The target was a stress-response A/B barrel domain-containing protein from Micrococcales.

Target sequence: MAVFRFVPEFTSEQREHWMRLLRRLPEQIPELRGLSVGTDVLGGPASHEMAIVADFDDLEGLDAYNRHPAHQEVLRISGPVKASLATVDFEIPGES

Starting nanobody (numbered sequentially, without an antibody scheme): EVQLVESGGGLVQAGGSLRLSCVASGITEELEYMAWYRQPPGNERDWVATISKFFINYADSVKGRFTVSRDNAKNTLYLQMNSLEPEDTATYYCWDFDYNIWGQGTLVTVSS

In silico complex, binder last:
């Protein structure tokens, strides 16, 4: 799971392009079992602007995703324009 | 079937220039996000440059020497390589994000 704030120079049009690339990742990366990409709807004092939730069967799948060229290209776009990033990687109990 | 075909590789002396081309075929729409990678002999494939509608990025090792561009009317991706060094010797591949496909590669050899 990742949450983002962006610099003002990251335009709405550039953000839409970046989001389209993100949403295509499940088609590129078999190990990426699920992907949710969304913009914050509340705008509270603790809110970030966007979130990504990615699902994997195991840590091996997470590692394959992290090293995949398509994921790395998405990071190359967001890296220079992120103002804040926080991540949490966790297991869902009871998954086999 | 979508295919990428690289060309323009060859032998060049250090300080020289080459222009690589990557022609995309079998597509019905403009490719939005493409990249160049290279694989030096005996090493892993390394990222070189990326181009999309809104973004152009370069690896630090090639900044100022290499220029990526594309001609959307011809579905062709270019890599202009100037001031070549022996360390640039590699097989160069183009890659498309949407199809997750690679070309067959074109060999660039830079002699000292």

The structures and effects below were all computed, and none was measured in an experiment.

Adding p.Lys53Ser and p.Trp95Gln to the binder was predicted to make binding much weaker. Lys53, in CDR2, had made no consistent contact, whereas Trp95, in CDR3, had lain against the target's Pro69, Ala70 and Glu73. The variant could not be placed reliably. Trading a broad ring for a polar amide seemed the likelier cause, though the edits were not separated.

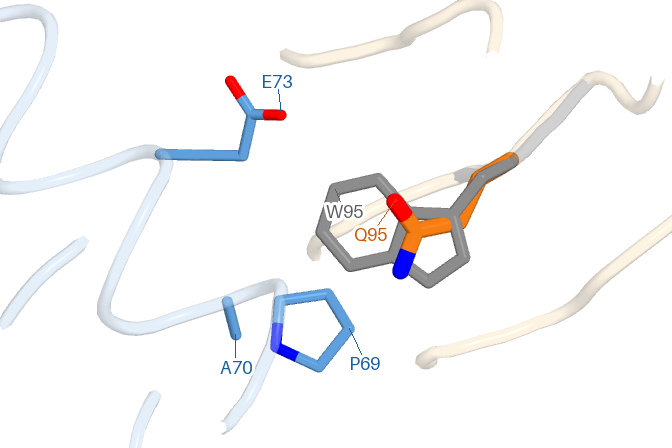
p.Trp95Gln overlaid on the earlier pose near target Pro69, Ala70 and Glu73, with the old side chain gray, the new one orange and target residues blue. These views use one predicted model apiece and draw its polar contacts as dashes; the text counts only contacts that most of the models share.

The next step, p.Ser52Thr with p.Phe55Tyr and p.Phe97Tyr, was a large predicted loss for binding. In CDR2, Ser52 had hydrogen-bonded to target His17, and Phe55 had rested on target Phe10, Gln14, His17 and Ile77. CDR3's Phe97 had covered the target's Leu21, Leu25, Ala70 and Val74. No dependable pose emerged, perhaps because the new hydroxyls were costly to bury against largely nonpolar surfaces.

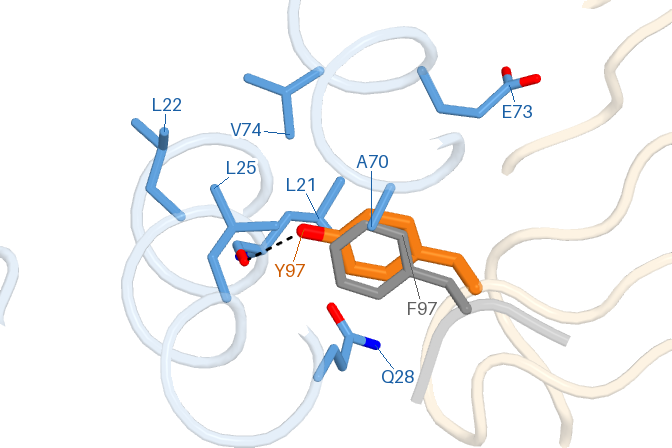
p.Phe97Tyr beside target Leu21, Leu25, Ala70 and Val74.

With p.Phe54Tyr and p.Phe97Tyr present, the binder's hold was expected to loosen. Phe54, in CDR2, had leaned on the target's Glu13, Gln14 and His17, polar neighbors that could plausibly accept a hydroxyl. The greasy patch under the binder's Phe97 looked less accommodating, but the variant's placement was too uncertain to check.

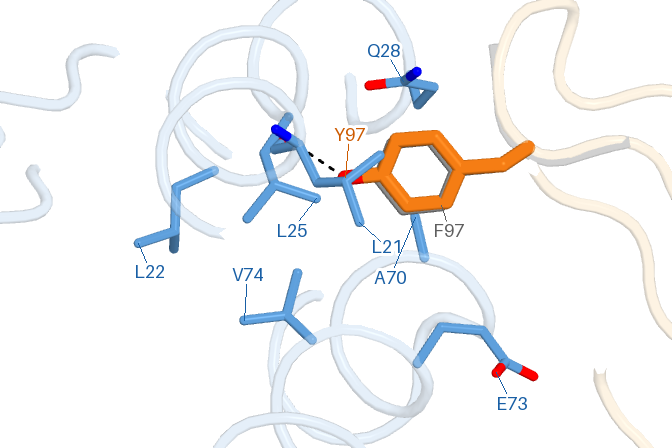
p.Phe97Tyr among target Leu21, Leu22, Leu25 and Val74.

Combining p.Ser52Thr and p.Phe54Tyr made predicted binding far weaker. Both replaced residues had touched target His17, and threonine's extra methyl may have crowded that spot. With no trustworthy pose, that remained a guess.

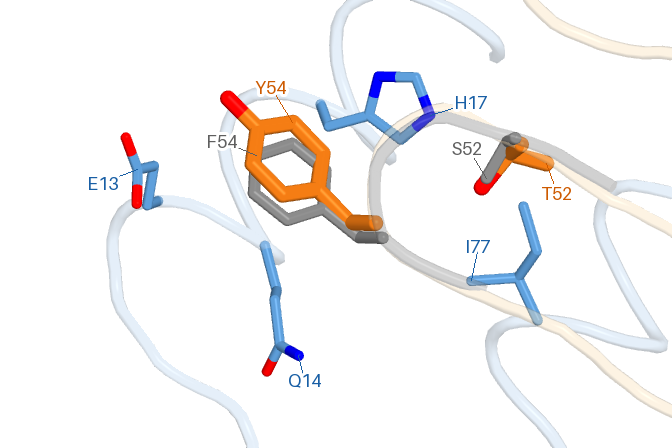
p.Phe54Tyr and p.Ser52Thr near target Glu13, Gln14, His17 and Ile77.

Together, p.Ser52Asp, p.Phe55Ser and p.Phe97Val were a heavy loss for computed binding. They put a charge where a neutral hydroxyl had met target His17 and removed the rings covering the target's Ile77 and Leu21/Leu25 patches. The variant found no convincing position, consistent with giving up so much hydrophobic surface. The starting design remained the current lead.

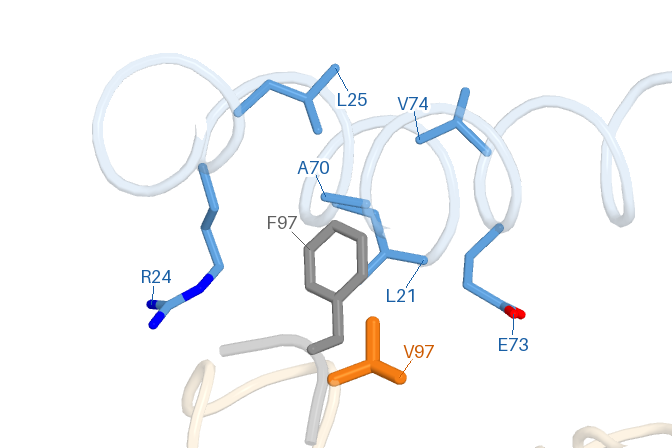
p.Phe97Val facing target Leu21, Leu25, Ala70 and Val74.

Once p.Glu32Val and p.Tyr33Val were in CDR1, the modelled hold tightened, and this variant became the current lead. Glu32's salt bridge to target Arg20 gave way to a faint touch on His17. Tyr33 had pressed against target Leu21, Glu73 and Ile77 and hydrogen-bonded to Glu73, while Val33 kept only Leu21. The binder's framework Tyr37 also lost its bond to target Glu73, and its Phe97 left target Val74. These losses did not explain the gain, although a smaller residue 33 may have let the surfaces settle together more comfortably.

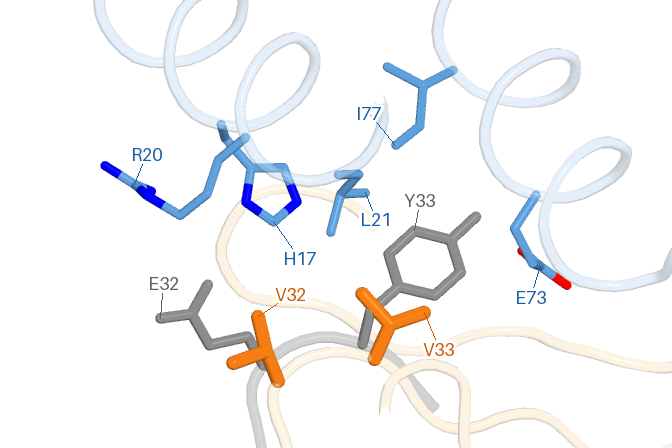
p.Tyr33Val and p.Glu32Val near target Arg20, Leu21, Glu73 and Ile77.

Adding p.Phe97Thr and p.Tyr99Leu to the current lead was expected to weaken binding greatly. In CDR3, Tyr99 had only grazed target Gln28, but Phe97 had spanned target Leu21, Leu25, Ala70 and Glu73. No reliable pose remained. A small, partly polar threonine probably could not replace that ring.

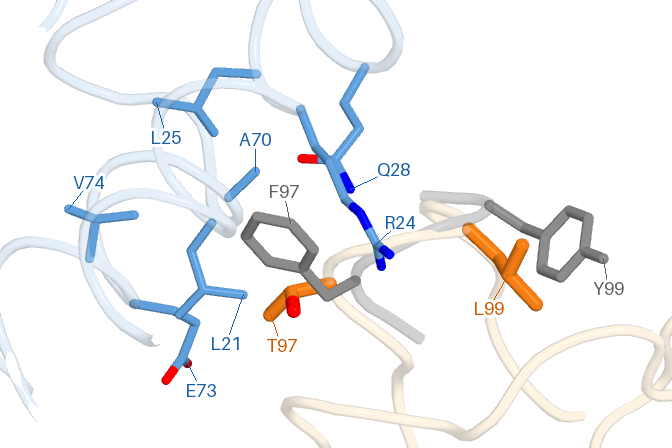
p.Phe97Thr and p.Tyr99Leu by target Leu21, Leu25, Gln28 and Ala70.

The pair p.Phe55Tyr and p.Tyr99Asn was a major predicted loss, again leaving the pose unresolved. In the current lead, Phe55 sat on target Gln14 and Ile77, while Tyr99 was marginal. That pointed toward the added hydroxyl at 55, without excluding a role for Tyr99 in shaping its loop.

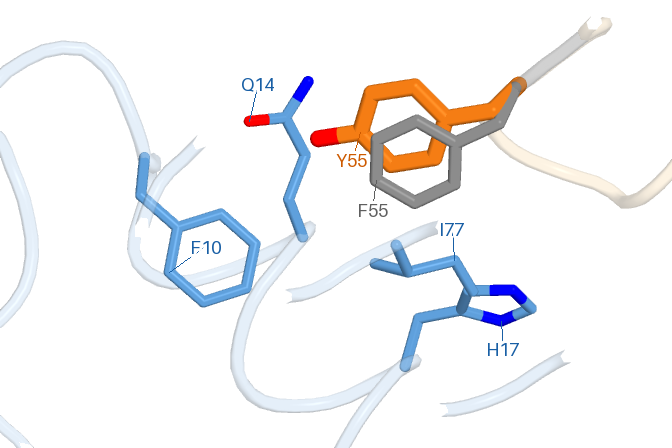
p.Phe55Tyr superimposed on the earlier pose, with target Phe10, Gln14, His17 and Ile77.

With p.Val32Ser, p.Phe54Tyr and p.Phe55Trp in place, the predicted hold loosened sharply. Val32 had hardly reached target His17, while the neighboring phenylalanines had covered the target's Glu13, Gln14, His17 and Ile77. Tryptophan may have been too bulky at 55, but no credible pose was available to show it.

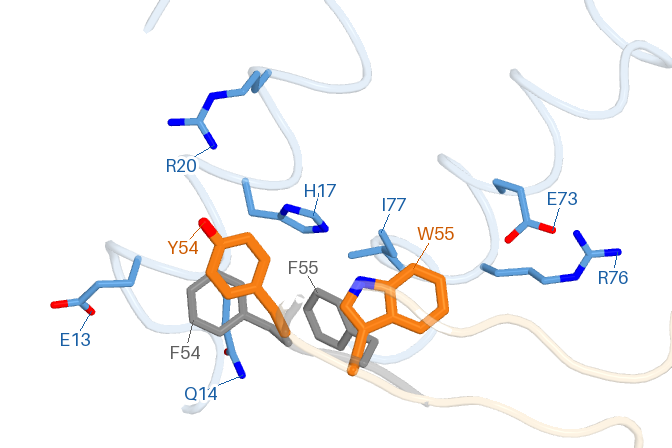
p.Phe55Trp and p.Phe54Tyr laid onto the earlier pose near target Glu13, Gln14, His17 and Ile77.

Introducing p.Val32Glu, p.Thr50Ser and p.Phe54Tyr made predicted binding tighter, and all three were carried into the current lead. Restored Glu32 regained its salt bridge to target Arg20 and also leaned on Leu21. Ser50, in CDR2, kept the hydrogen bond to target Glu73 without threonine's packing, and Tyr54 retained the phenylalanine's partners. The binder's Phe97 gained contact with target Arg24, while its Asn100 lost a bond to the backbone of target Gln28.

Charge pairing was a plausible contributor, though no edit was isolated. The step did show that Tyr54 could be tolerated, and that the earlier gain had not depended on keeping Val32.

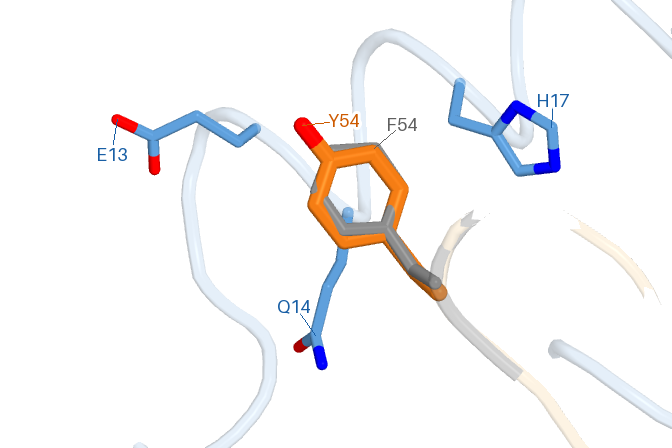
p.Phe54Tyr against target Glu13, Gln14 and His17.

The set p.Phe55Trp, p.Asp98Gln and p.Asn100Ile was a large loss in modelled binding. It enlarged the ring beside target Phe10 and Ile77, removed the charge in CDR3 that paired with target Arg24, and replaced an amide bonded to target His68 with a hydrocarbon. The complex could not be modelled with confidence, and any of these changes might have contributed.

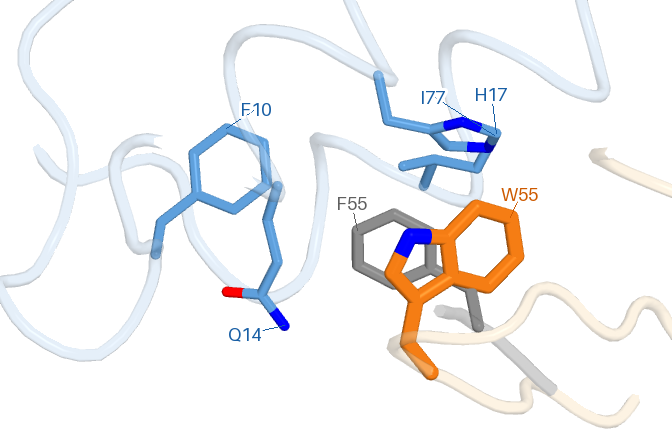
p.Phe55Trp near target Phe10, Gln14, His17 and Ile77.

Given p.Ser50Thr and p.Phe55Tyr, the binder's hold was predicted to loosen considerably. Thr50 still bonded to target Glu73 and packed against it again. Tyr55 also bonded to target Glu73 and stayed on His17 and Ile77, but left Phe10 and Gln14. The binder's Tyr54 came off target Gln14 too. Since earlier leads had carried Thr50, the likelier reading was that the hydroxyl drew ring 55 out of its seat, at a cost the new bond did not repay.

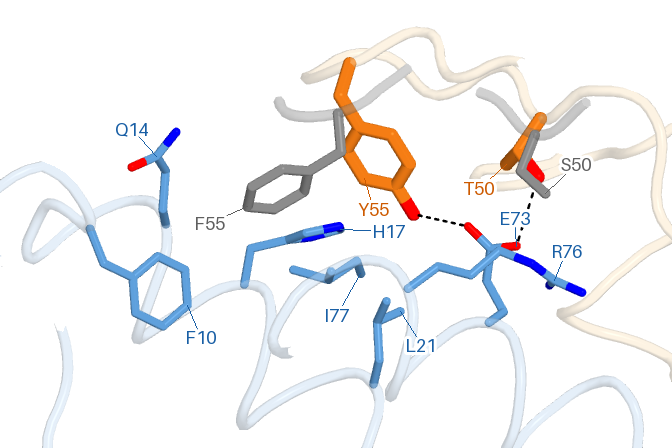
p.Phe55Tyr and p.Ser50Thr with target Phe10, Gln14, Glu73 and Ile77.

Adding p.Asp98Asn and p.Asn100Thr left predicted binding about the same, so neither was kept. Asn98 replaced the salt bridge to target Arg24 with a hydrogen bond and packing, and Thr100 exchanged the bond to target His68 for contact with Gln28. Meanwhile the binder's Glu29 formed its own salt bridge to target Arg24, which may have compensated for the missing charge.

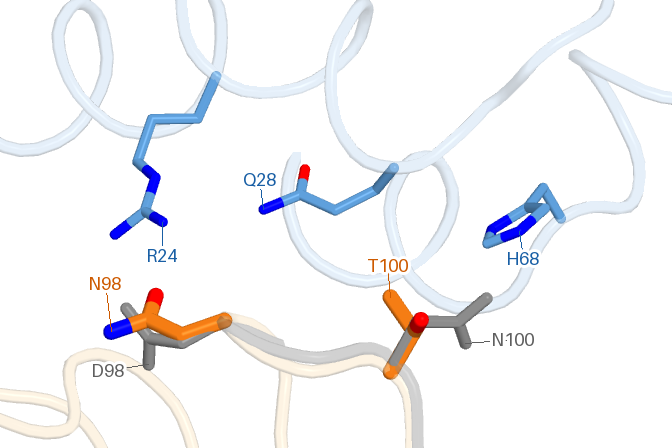
p.Asp98Asn and p.Asn100Thr around target Arg24, Gln28 and His68.

The combination of p.Lys53Ser and p.Trp95Phe was a steep predicted loss. Lys53 had merely brushed target His17, and Ser53 made no lasting contact. Phe95 reached target Pro69 but not Ala70 or Glu73, suggesting that a single ring was too small to cover that stretch of helix. Both replacements of Trp95 came with p.Lys53Ser, however, so a role for the lysine could not be excluded.

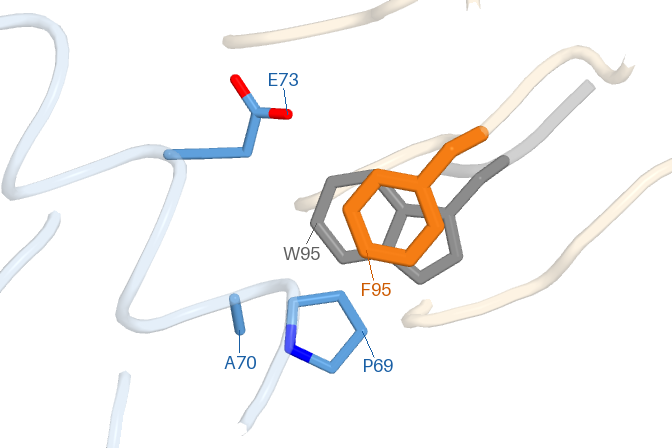
p.Trp95Phe beside target Pro69, Ala70 and Glu73.

When p.Glu32Ser and p.Val33Phe were present, the computed hold loosened greatly. Ser32 gave up the salt bridge to target Arg20 and only skimmed nearby residues. Phe33 added target Ile77 to the valine's partners, and the binder's framework Tyr37 and Trp47 gained bonds to target Glu73. Because an earlier lead had managed without Glu32, bulk at 33 was the stronger suspect, despite the added contacts.

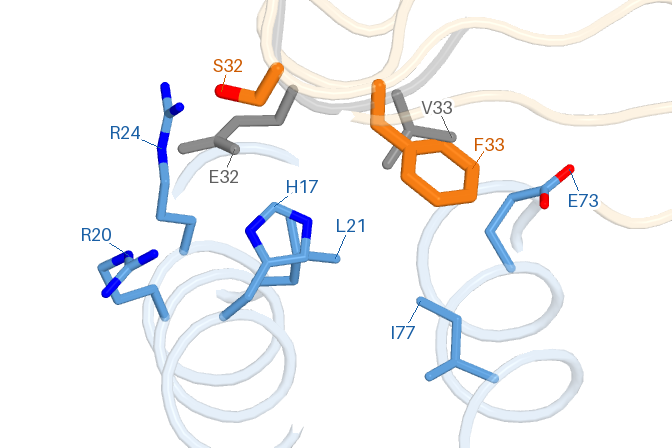
p.Val33Phe and p.Glu32Ser near target Arg20, Leu21, Glu73 and Ile77.

Putting p.Val33Tyr, p.Ser50Thr and p.Asn100Asp into the binder was expected to make binding much weaker. Tyr33 recovered its original bonds to target Glu73 and its contact with Ile77, Thr50 again packed on target Glu73, and Asp100 kept the bond to target His68. Yet the binder's Glu32 slipped off target Leu21, and its Phe97 off target Arg24. As in the previous step, a ring at 33 may have shifted the fit, though the other edits could have shared the cost.

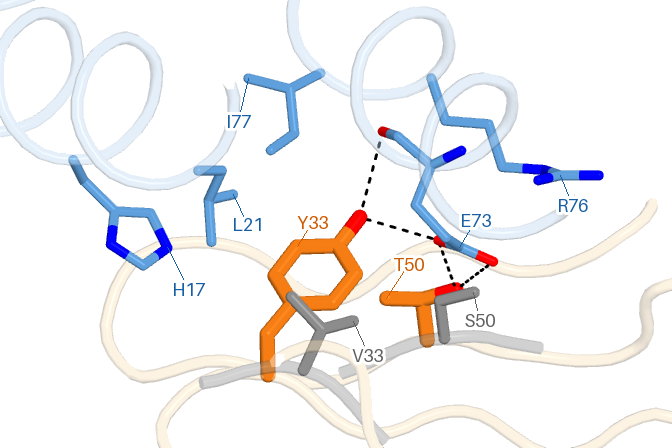
p.Val33Tyr and p.Ser50Thr by target Leu21, Glu73 and Ile77.

The edits p.Glu30Pro and p.Asn57His were a predicted gain for binding, and both entered the current lead. Position 30, in CDR1, had no stable contact before or after. In CDR2, Asn57 had scarcely touched target Arg76, whereas His57 bonded to its backbone and packed against both Arg76 and Ile77. The binder's Phe97 also gained a backbone bond to target Gln28. A polar ring able to both pack and bond offered a reasonable explanation, though proline might have helped by stiffening CDR1.

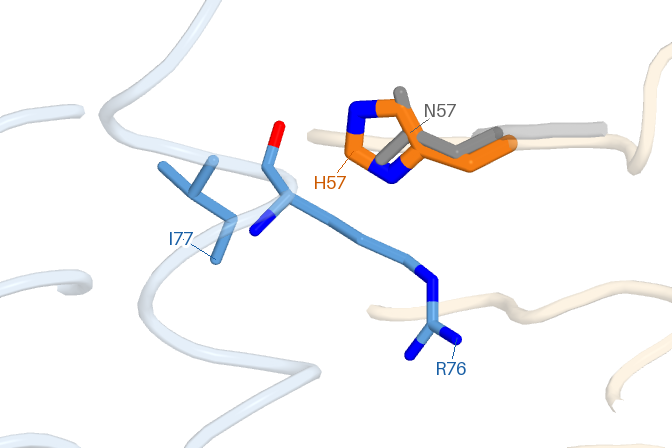
p.Asn57His next to target Arg76 and Ile77.

That variant was the best overall, carrying p.Glu30Pro, p.Tyr33Val, p.Thr50Ser, p.Phe54Tyr and p.Asn57His relative to the start. Its predicted binding was far better, with moderate confidence in the modelled interface.

Final sequence: EVQLVESGGGLVQAGGSLRLSCVASGITEPLEVMAWYRQPPGNERDWVASISKYFIHYADSVKGRFTVSRDNAKNTLYLQMNSLEPEDTATYYCWDFDYNIWGQGTLVTVSS

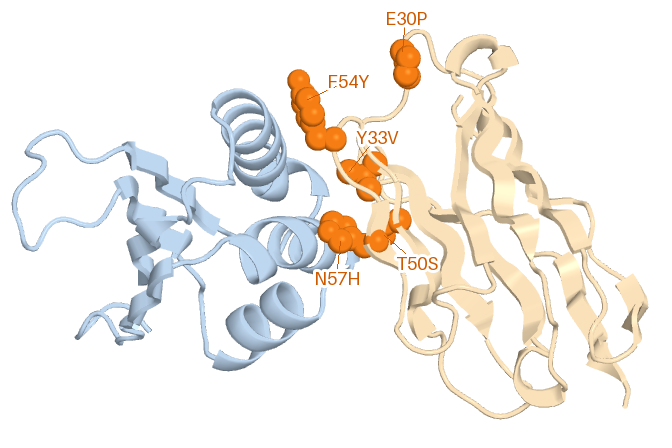
The whole final complex, with the target pale blue, the binder pale orange and side chains that differ from the start as orange spheres.

On this mostly helical site, the predictions favored three aromatic anchors in the binder: Phe97 over target Leu21, Leu25 and Ala70, Phe55 against target Gln14, His17 and Ile77, and Trp95 across target Pro69, Ala70 and Glu73. Every variant that replaced one fared worse, although always alongside other edits. Binder position 54, facing the more polar surface around target Glu13, accepted phenylalanine or tyrosine.

Around those anchors, the models preferred compact binder residues near target Leu21 and Glu73, namely Val33 and a small hydroxyl at 50, plus His57 reaching target Arg76 and Ile77. The binder's acidic Glu32 and Asp98 complemented target Arg20 and Arg24, and its Asn100 bonded to target His68, though these polar contacts appeared more negotiable. The changes to avoid, by these predictions, were shrinking the anchors, adding a hydroxyl at 55 or 97, enlarging 55, and putting a ring at 33, even when that brought extra hydrogen bonds to target Glu73.